Side-chain substitutions in a minibinder against a Legionella opacity-family protein

The target was a Legionella protein of the opacity protein and related surface antigen family, possibly a single domain, with the sequence: MYKTTILLASSIGFLLSGSSLASSRDGVYGGIGLGGVSDSYSFRLNNLSTGGAFSKKPTEKSFLGGLFLGYGATNDLGFYLAGEIGTYLPRRSTTVNGVAGIYPGIPTFNDRLRVKDLVTFDLLPGYRFNETWLLYVRTGLSFSQLSFYQPATTVPTIDETENKVGGRIGLGLNYALTNNVGIGLDYFYTHYQELNTNQFGIDTNQKLSSNYLGISALYTI

The starting binder, 63 residues long, was: DREAARLIYLFFQEALEEYIEELAKDGDDDDAKIFYAVYIFLQIFFAIFFYGSELFRRRRRRR

Computed backbone of the complex, before any changes:
Amino acid sequence: MYKTTILLASSIGFLLSGSSLASSRDGVYGGIGLGGVSDSYSFRLNNLSTGGAFSKKPTEKSFLGGLFLGYGATNDLGFYLAGEIGTYLPRRSTTVNGVAGIYPGIPTFNDRLRVKDLVTFDLLPGYRFNETWLLYVRTGLSFSQLSFYQPATTVPTIDETENKVGGRIGLGLNYALTNNVGIGLDYFYTHYQELNTNQFGIDTNQKLSSNYLGISALYTI
Amino acid sequence: DREAARLIYLFFQEALEEYIEELAKDGDDDDAKIFYAVYIFLQIFFAIFFYGSELFRRRRRRR
Repeated sequence: MYKTTILLASSIGFLLSGSSLASSRDGVYGGIGLGGVSDSYSFRLNNLSTGGAFSKKPTEKSFLGGLFLGYGATNDLGFYLAGEIGTYLPRRSTTVNGVAGIYPGIPTFNDRLRVKDLVTFDLLPGYRFNETWLLYVRTGLSFSQLSFYQPATTVPTIDETENKVGGRIGLGLNYALTNNVGIGLDYFYTHYQELNTNQFGIDTNQKLSSNYLGISALYTI
Repeated sequence: DREAARLIYLFFQEALEEYIEELAKDGDDDDAKIFYAVYIFLQIFFAIFFYGSELFRRRRRRR
């Protein structure tokens, strides 16, 4: 996707910077976030030779932290707009256990599903109710890696990692502690592009959606 | 400046449109509807944010 590369530049917010100087909370900002993420998978396997099929919908909950950098501005009417780029750590994973009928000669299997959010690009349209409170919607894209790993010893190993785009939508609330320091509560939902593989006559399909809820601290220059 | 901001916003809108189209092709209709609604919201928000003063005509007495 050529637009994902162009989006990287746009999320920094190169904007009508002169108009943003009217508010003490506008400008370039950077910060950190920490929260919990719930990764909801939909996983399917089909052996095309035998007709064997398997599916499972595991949910994995873990901690997720992020670093972000952005630029925000408020217009004359109190509407706020920011562009934000971020990265999230660590890589998250879950294991899917199954039984015979999928991989030849294997009575049980333990496949691993993984996701790593490399870079996010978000727009944060919102409204500044006063000098202290900012409510915003978050929407954007993630550039992420989804992985499927089959480590069984009696068939060739399957190890697939692909770059996938995820759509992001969320809500956030920012509280200004000082003219430069704020804290926030941030929620976002990410829906990732599917991972599909076909190796050794076995089709795999991996869908992922994630929900994140966390707190943040940011500094505005 | 305003022209640079408009170009960046246009590129972001195009990227989101393509993502929505991919969701629809993958059969994720519920998610595609949600992201399409956000897409429409952004278009309206952008108009208000950048052109709000002109759209609502500001006068001295209105502050």

The site lay mainly across the target's β-strands. Leu81, Leu123, Pro125, Leu141 and Ile169 formed a nonpolar surface, interrupted by glycines whose lack of side chains left the backbone accessible. Asn75 and Asp76 bordered one end, His191 and Glu194 the other. The binder laid two helices on this surface. Each round altered the parent, meaning the best design so far, and was compared with it. Every structure and binding outcome here came from computation, not experiment.

Round 1. F49H replaced a phenylalanine in helix 2 that lay against the target's Ala73, Thr74, Asn75, Phe79, Tyr80 and Leu81, with a backbone hydrogen bond to Asn75. The result was a predicted loss, and the parent stayed. The variant could not be placed reliably on the target. Histidine is smaller and more polar, and probably covered this largely nonpolar patch less well.

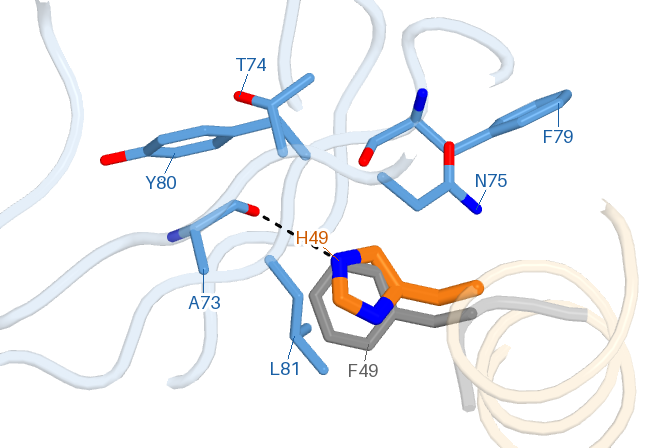
F49H beside target Ala73, Thr74, Asn75, Phe79, Tyr80 and Leu81, with the old side chain gray, the new one orange and target residues blue. Here and below, any dashes link polar atoms that lie close in one sampled model; the text follows the consensus of the predictions, so the two can differ.

Round 2. E14D/S53D shortened the binder's Glu14, which had no stable contact, and replaced Ser53, which hydrogen-bonded to target Asp76. Predicted binding was essentially unchanged, and neither substitution was kept. Asp14 also made no contact, while Asp53 put a negative charge near Asp76. Solvent at this edge may have softened the repulsion.

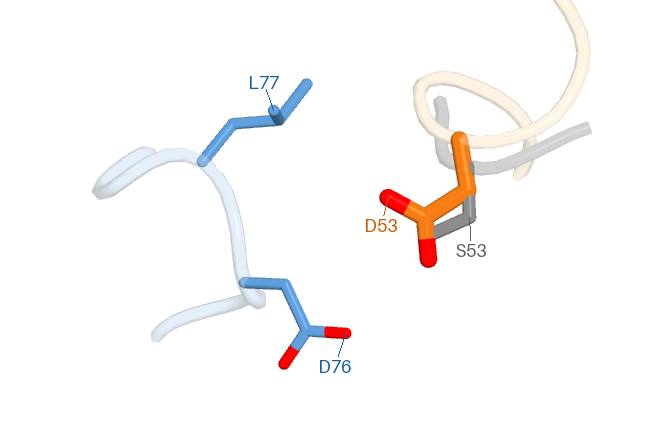
S53D with target Asp76 and Leu77.

Round 3. I8N/F49G changed Ile8 in helix 1, then without a steady partner, and removed the Phe49 ring from the patch around target Phe79 and Leu81. A large predicted loss followed, leaving the parent in place. No dependable binding pose emerged. Glycine offers no side-chain packing and destabilizes helices, which fitted round 1, although Asn8 may have contributed.

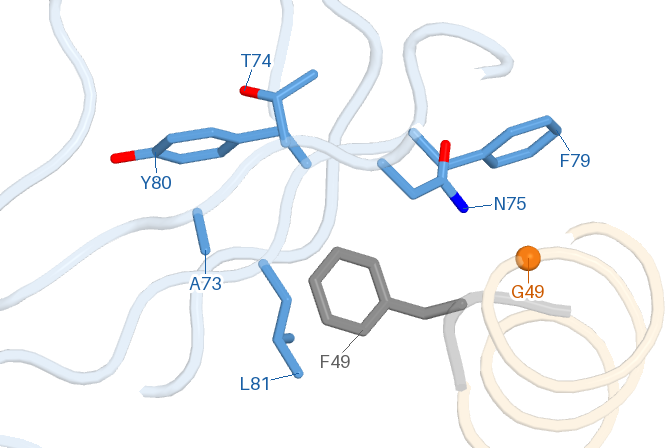
F49G with target Ala73, Thr74, Asn75, Phe79, Tyr80 and Leu81.

Round 4. E14F/D28N altered the uncontacted Glu14 and the binder's loop residue Asp28, which hydrogen-bonded to target His191 and sat near Glu194. The pair was set aside after a predicted loss. Its pose was uncertain, so the contacts gave no explanation. Removing a repulsive charge might have been expected to help, but an altered hydrogen bond or an exposed phenylalanine could have outweighed that.

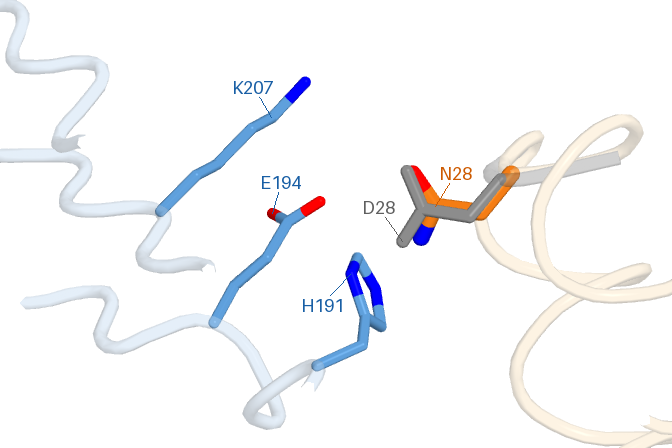
D28N with target His191, Glu194 and Lys207.

Round 5. E18Q/I48W neutralized the binder's Glu18, which had no regular partner, and enlarged Ile48, which rested on target Phe79. The predicted loss was large, and the parent was retained. The model found no convincing placement. Tryptophan may have been too bulky beside Phe79, though its effect could not be separated from that of Gln18.

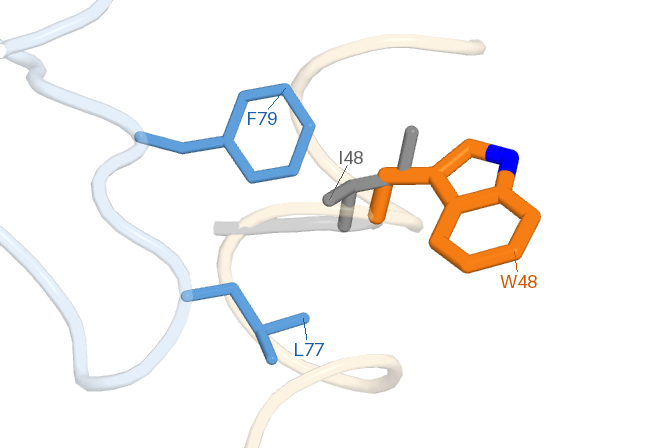
I48W with target Leu77 and Phe79.

Round 6. Y19F/F45Y removed one hydroxyl and added another. The binder's Tyr19 had covered target Leu141, Val165, Gly166 and Gly167 and hydrogen-bonded to the backbone of Gly167 and His191. Its Phe45 had touched Phe79, Tyr80, Leu81, Pro125 and Gly126. This gave a predicted gain and became the parent. Phe19 gave up its hydrogen bonds but kept its packing and reached Gln193, while the binder's Glu22 lost a bond to that residue. Tyr45 packed against Phe79 and Pro125 and hydrogen-bonded to the backbone of Tyr80 and Gly126. These bonds plausibly anchored helix 2, but neither substitution was tested alone.

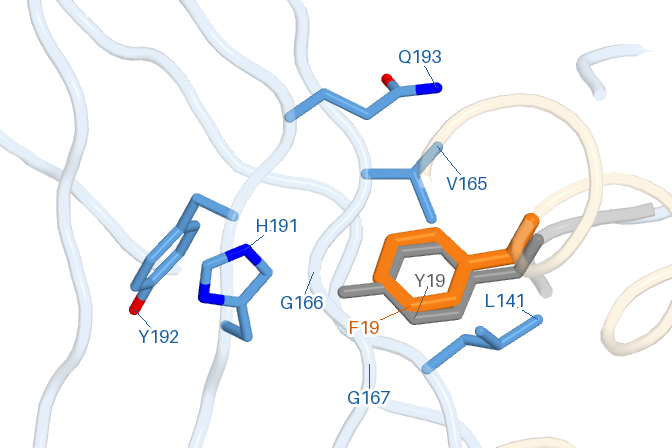
Y19F with target Leu141, Val165, Gly166, Gly167, His191 and Gln193.

Round 7. V38Q put an amide in helix 2 where valine had contacted target Thr139 and Ile169. The prediction hardly moved, and Val38 stayed. Gln38 preserved both contacts and added hydrogen bonds to Thr139 and the Arg138 backbone, while the binder's Ser53 lost contact with Leu77. The new bonds may only have repaid the cost of taking an amide out of water.

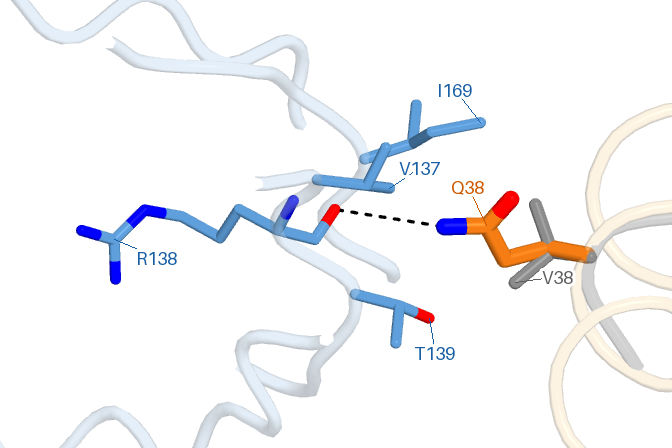
V38Q with target Val137, Arg138, Thr139 and Ile169.

Round 8. F19E exchanged the binder's ring over target Leu141, Val165, Gly166, Gly167 and Gln193 for a carboxylate. It produced a large predicted loss and was dropped. No reliable complex was obtained. A flat ring can lie close against glycines, whereas glutamate probably sacrificed that fit and brought a charge onto a nonpolar surface.

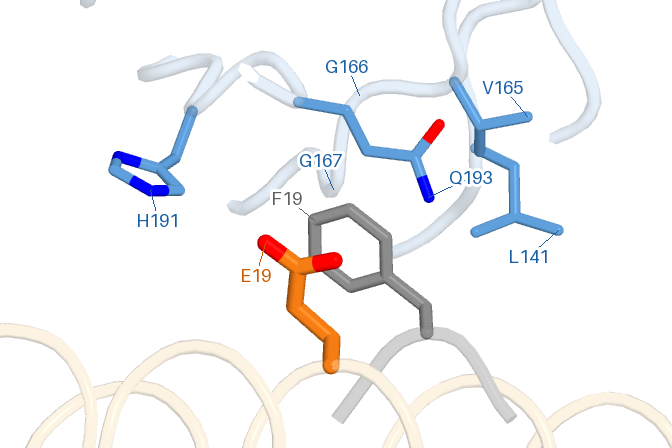
F19E with target Leu141, Val165, Gly166, Gly167, His191 and Gln193.

Round 9. F19T/Y45D replaced the same ring together with the binder's Tyr45, which touched target Phe79 and Pro125 and bonded to the Tyr80 and Gly126 backbone. The parent survived, as the variant showed a large predicted loss. Its position on the target was unresolved. Both new side chains were probably too short and polar to replace the rings, though their shares of the loss were unknown.

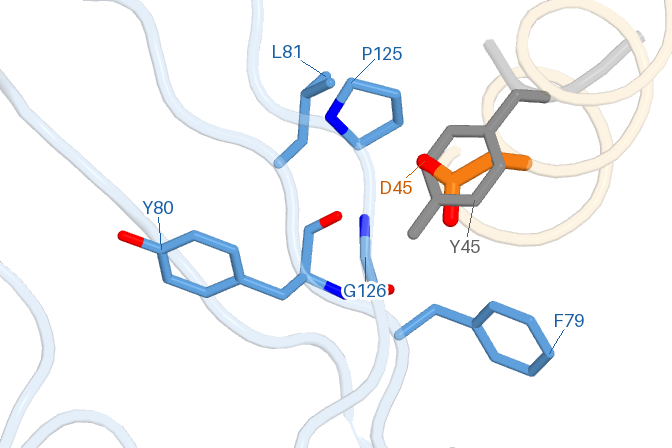
Y45D with target Phe79, Tyr80, Leu81, Pro125 and Gly126.

Round 10. D31K reversed a charge early in helix 2, where aspartate had hydrogen-bonded to target Tyr189 and His191 and packed against the latter. A predicted gain made this the new parent. Lys31 lay against both rings without those hydrogen bonds. Elsewhere, the binder's Tyr45 gained contact with Leu81 and its Leu42 lost contact with Thr139. Lysine's long hydrocarbon stem probably suited the rings, and its charge may have relieved an acidic stretch of the binder near target Glu194.

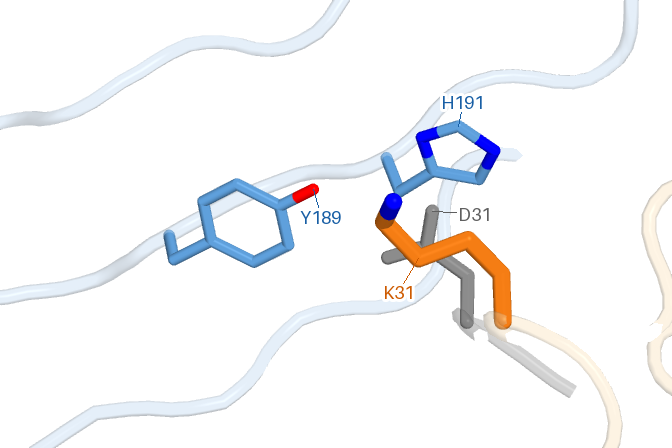
D31K with target Tyr189 and His191.

Round 11. F35E/I48A changed two helix 2 residues: Phe35, on target Gly167, Ile169 and His191, and Ile48, on Phe79. Together they caused a large predicted loss and were discarded. No trustworthy pose remained. Glutamate in place of a ring over glycine recalled round 8, but alanine probably also gave up packing, so either could have been responsible.

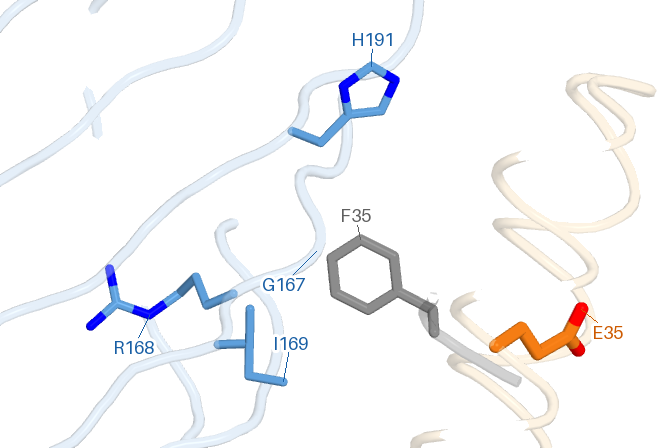
F35E with target Gly167, Arg168, Ile169 and His191.

Round 12. I8S/F11M altered two helix 1 residues that, in this parent, touched the target's N-terminal segment: Ile8 met Ser11 and Leu15, and Phe11 met Leu7. There was no appreciable predicted change, and the parent stood. Neither new residue held a steady contact, while the binder's Ser53 regained its hydrogen bond to Asp76. The N-terminal contacts apparently contributed little.

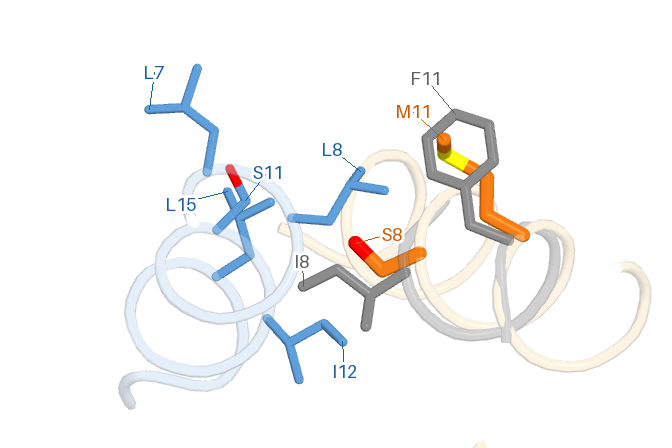
I8S/F11M with target Leu7, Leu8, Ser11, Ile12 and Leu15.

Round 13. L23S/R57L replaced the binder's Leu23, then against target His191, and Arg57, then in a salt bridge with Asp76. The outcome was a large predicted loss, so both original residues stayed. Neither replacement engaged the target. The binder's Phe35 also lost His191 and its Ser53 lost Leu77, although Leu42 regained Thr139. Loosening both ends of the interface at once may explain the size of the loss.

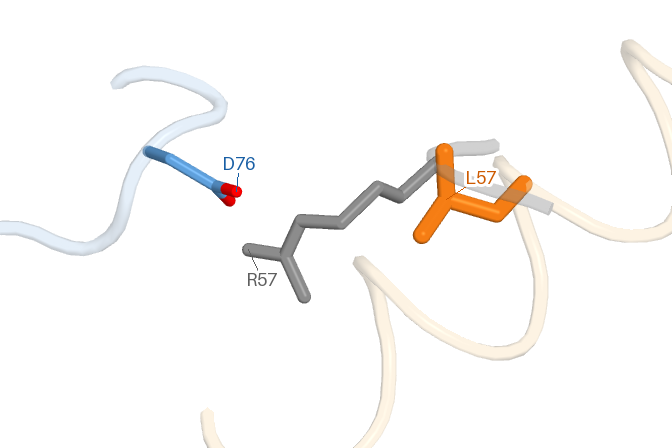
R57L with target Asp76.

Round 14. A5L/S53P enlarged Ala5 in helix 1, which had no steady contact, and replaced Ser53 in helix 2, which touched target Leu77. The pair brought a predicted gain and was carried forward. Leu5 reached Tyr71, Ala73, Leu81 and Ala82, and Pro53 lay against Asn75 and Leu77. The binder's Arg2 now touched Asn75 and hydrogen-bonded to the Thr74 backbone, and its Phe12 added Asp122, though Leu23 left His191. Leucine probably covered unused nonpolar surface, but proline may have shared the credit.

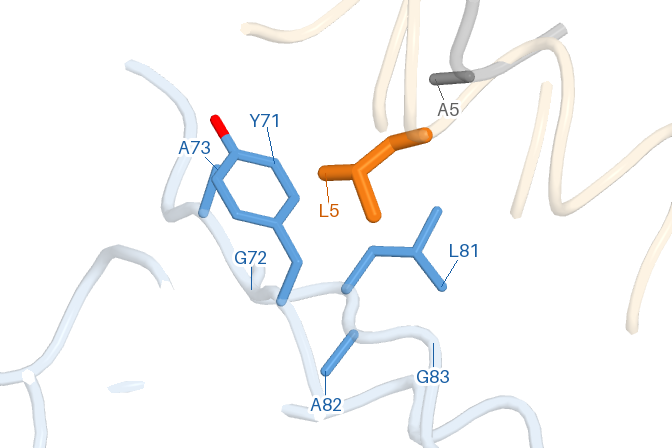
A5L with target Tyr71, Gly72, Ala73, Leu81, Ala82 and Gly83.

Round 15. K33E reversed the charge of a helix 2 residue with no stable target contact. Predicted binding stayed level, and Lys33 was kept. Glu33 likewise touched nothing consistently, as expected of a position away from the interface.

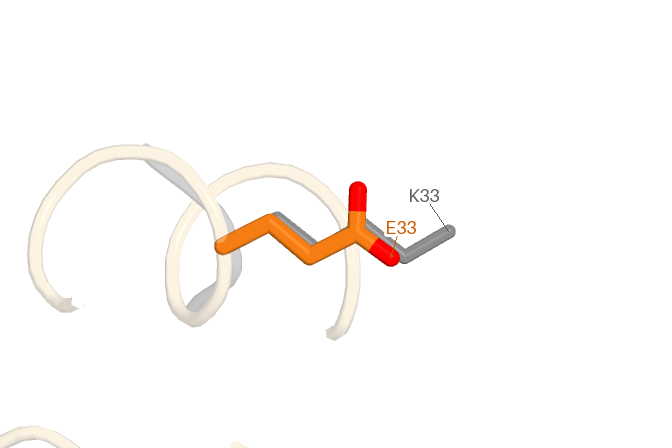
K33E, with no target residue near enough to be drawn.

The best design was that of round 14, carrying A5L/Y19F/D31K/F45Y/S53P. It had a confidently modelled interface and a large predicted gain over the start. Its sequence was: DREALRLIYLFFQEALEEFIEELAKDGDDDKAKIFYAVYIFLQIYFAIFFYGPELFRRRRRRR

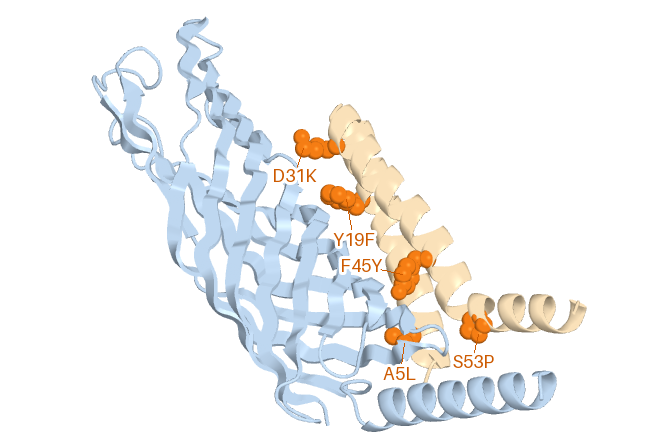
The final complex, with the target pale blue, the binder pale orange and side chains differing from the start as orange spheres.

The predictions favored aromatic rings lying across the target's strands: binder Phe19 over Gly166 and Gly167, Phe35 by Ile169, Tyr45 within reach of the Tyr80 and Gly126 backbone, and Phe49 by Phe79 and Leu81. The evidence was most direct at positions 19 and 49, where single substitutions gave predicted losses. Binder Phe12, Val38, Leu42 and Ile48 filled out this nonpolar face. Toward the edges, the predictions favored lysine at 31 beside target His191, and leucine at 5 together with proline at 53. Paired substitutions also argued for keeping Leu23, Asp28 and Arg57, without isolating any of them. The changes to avoid were small, polar or acidic replacements for the central rings, and possibly much larger or smaller side chains at 48. Extra hydrogen bonds at 38 and charge reversal at 33 offered no predicted advantage.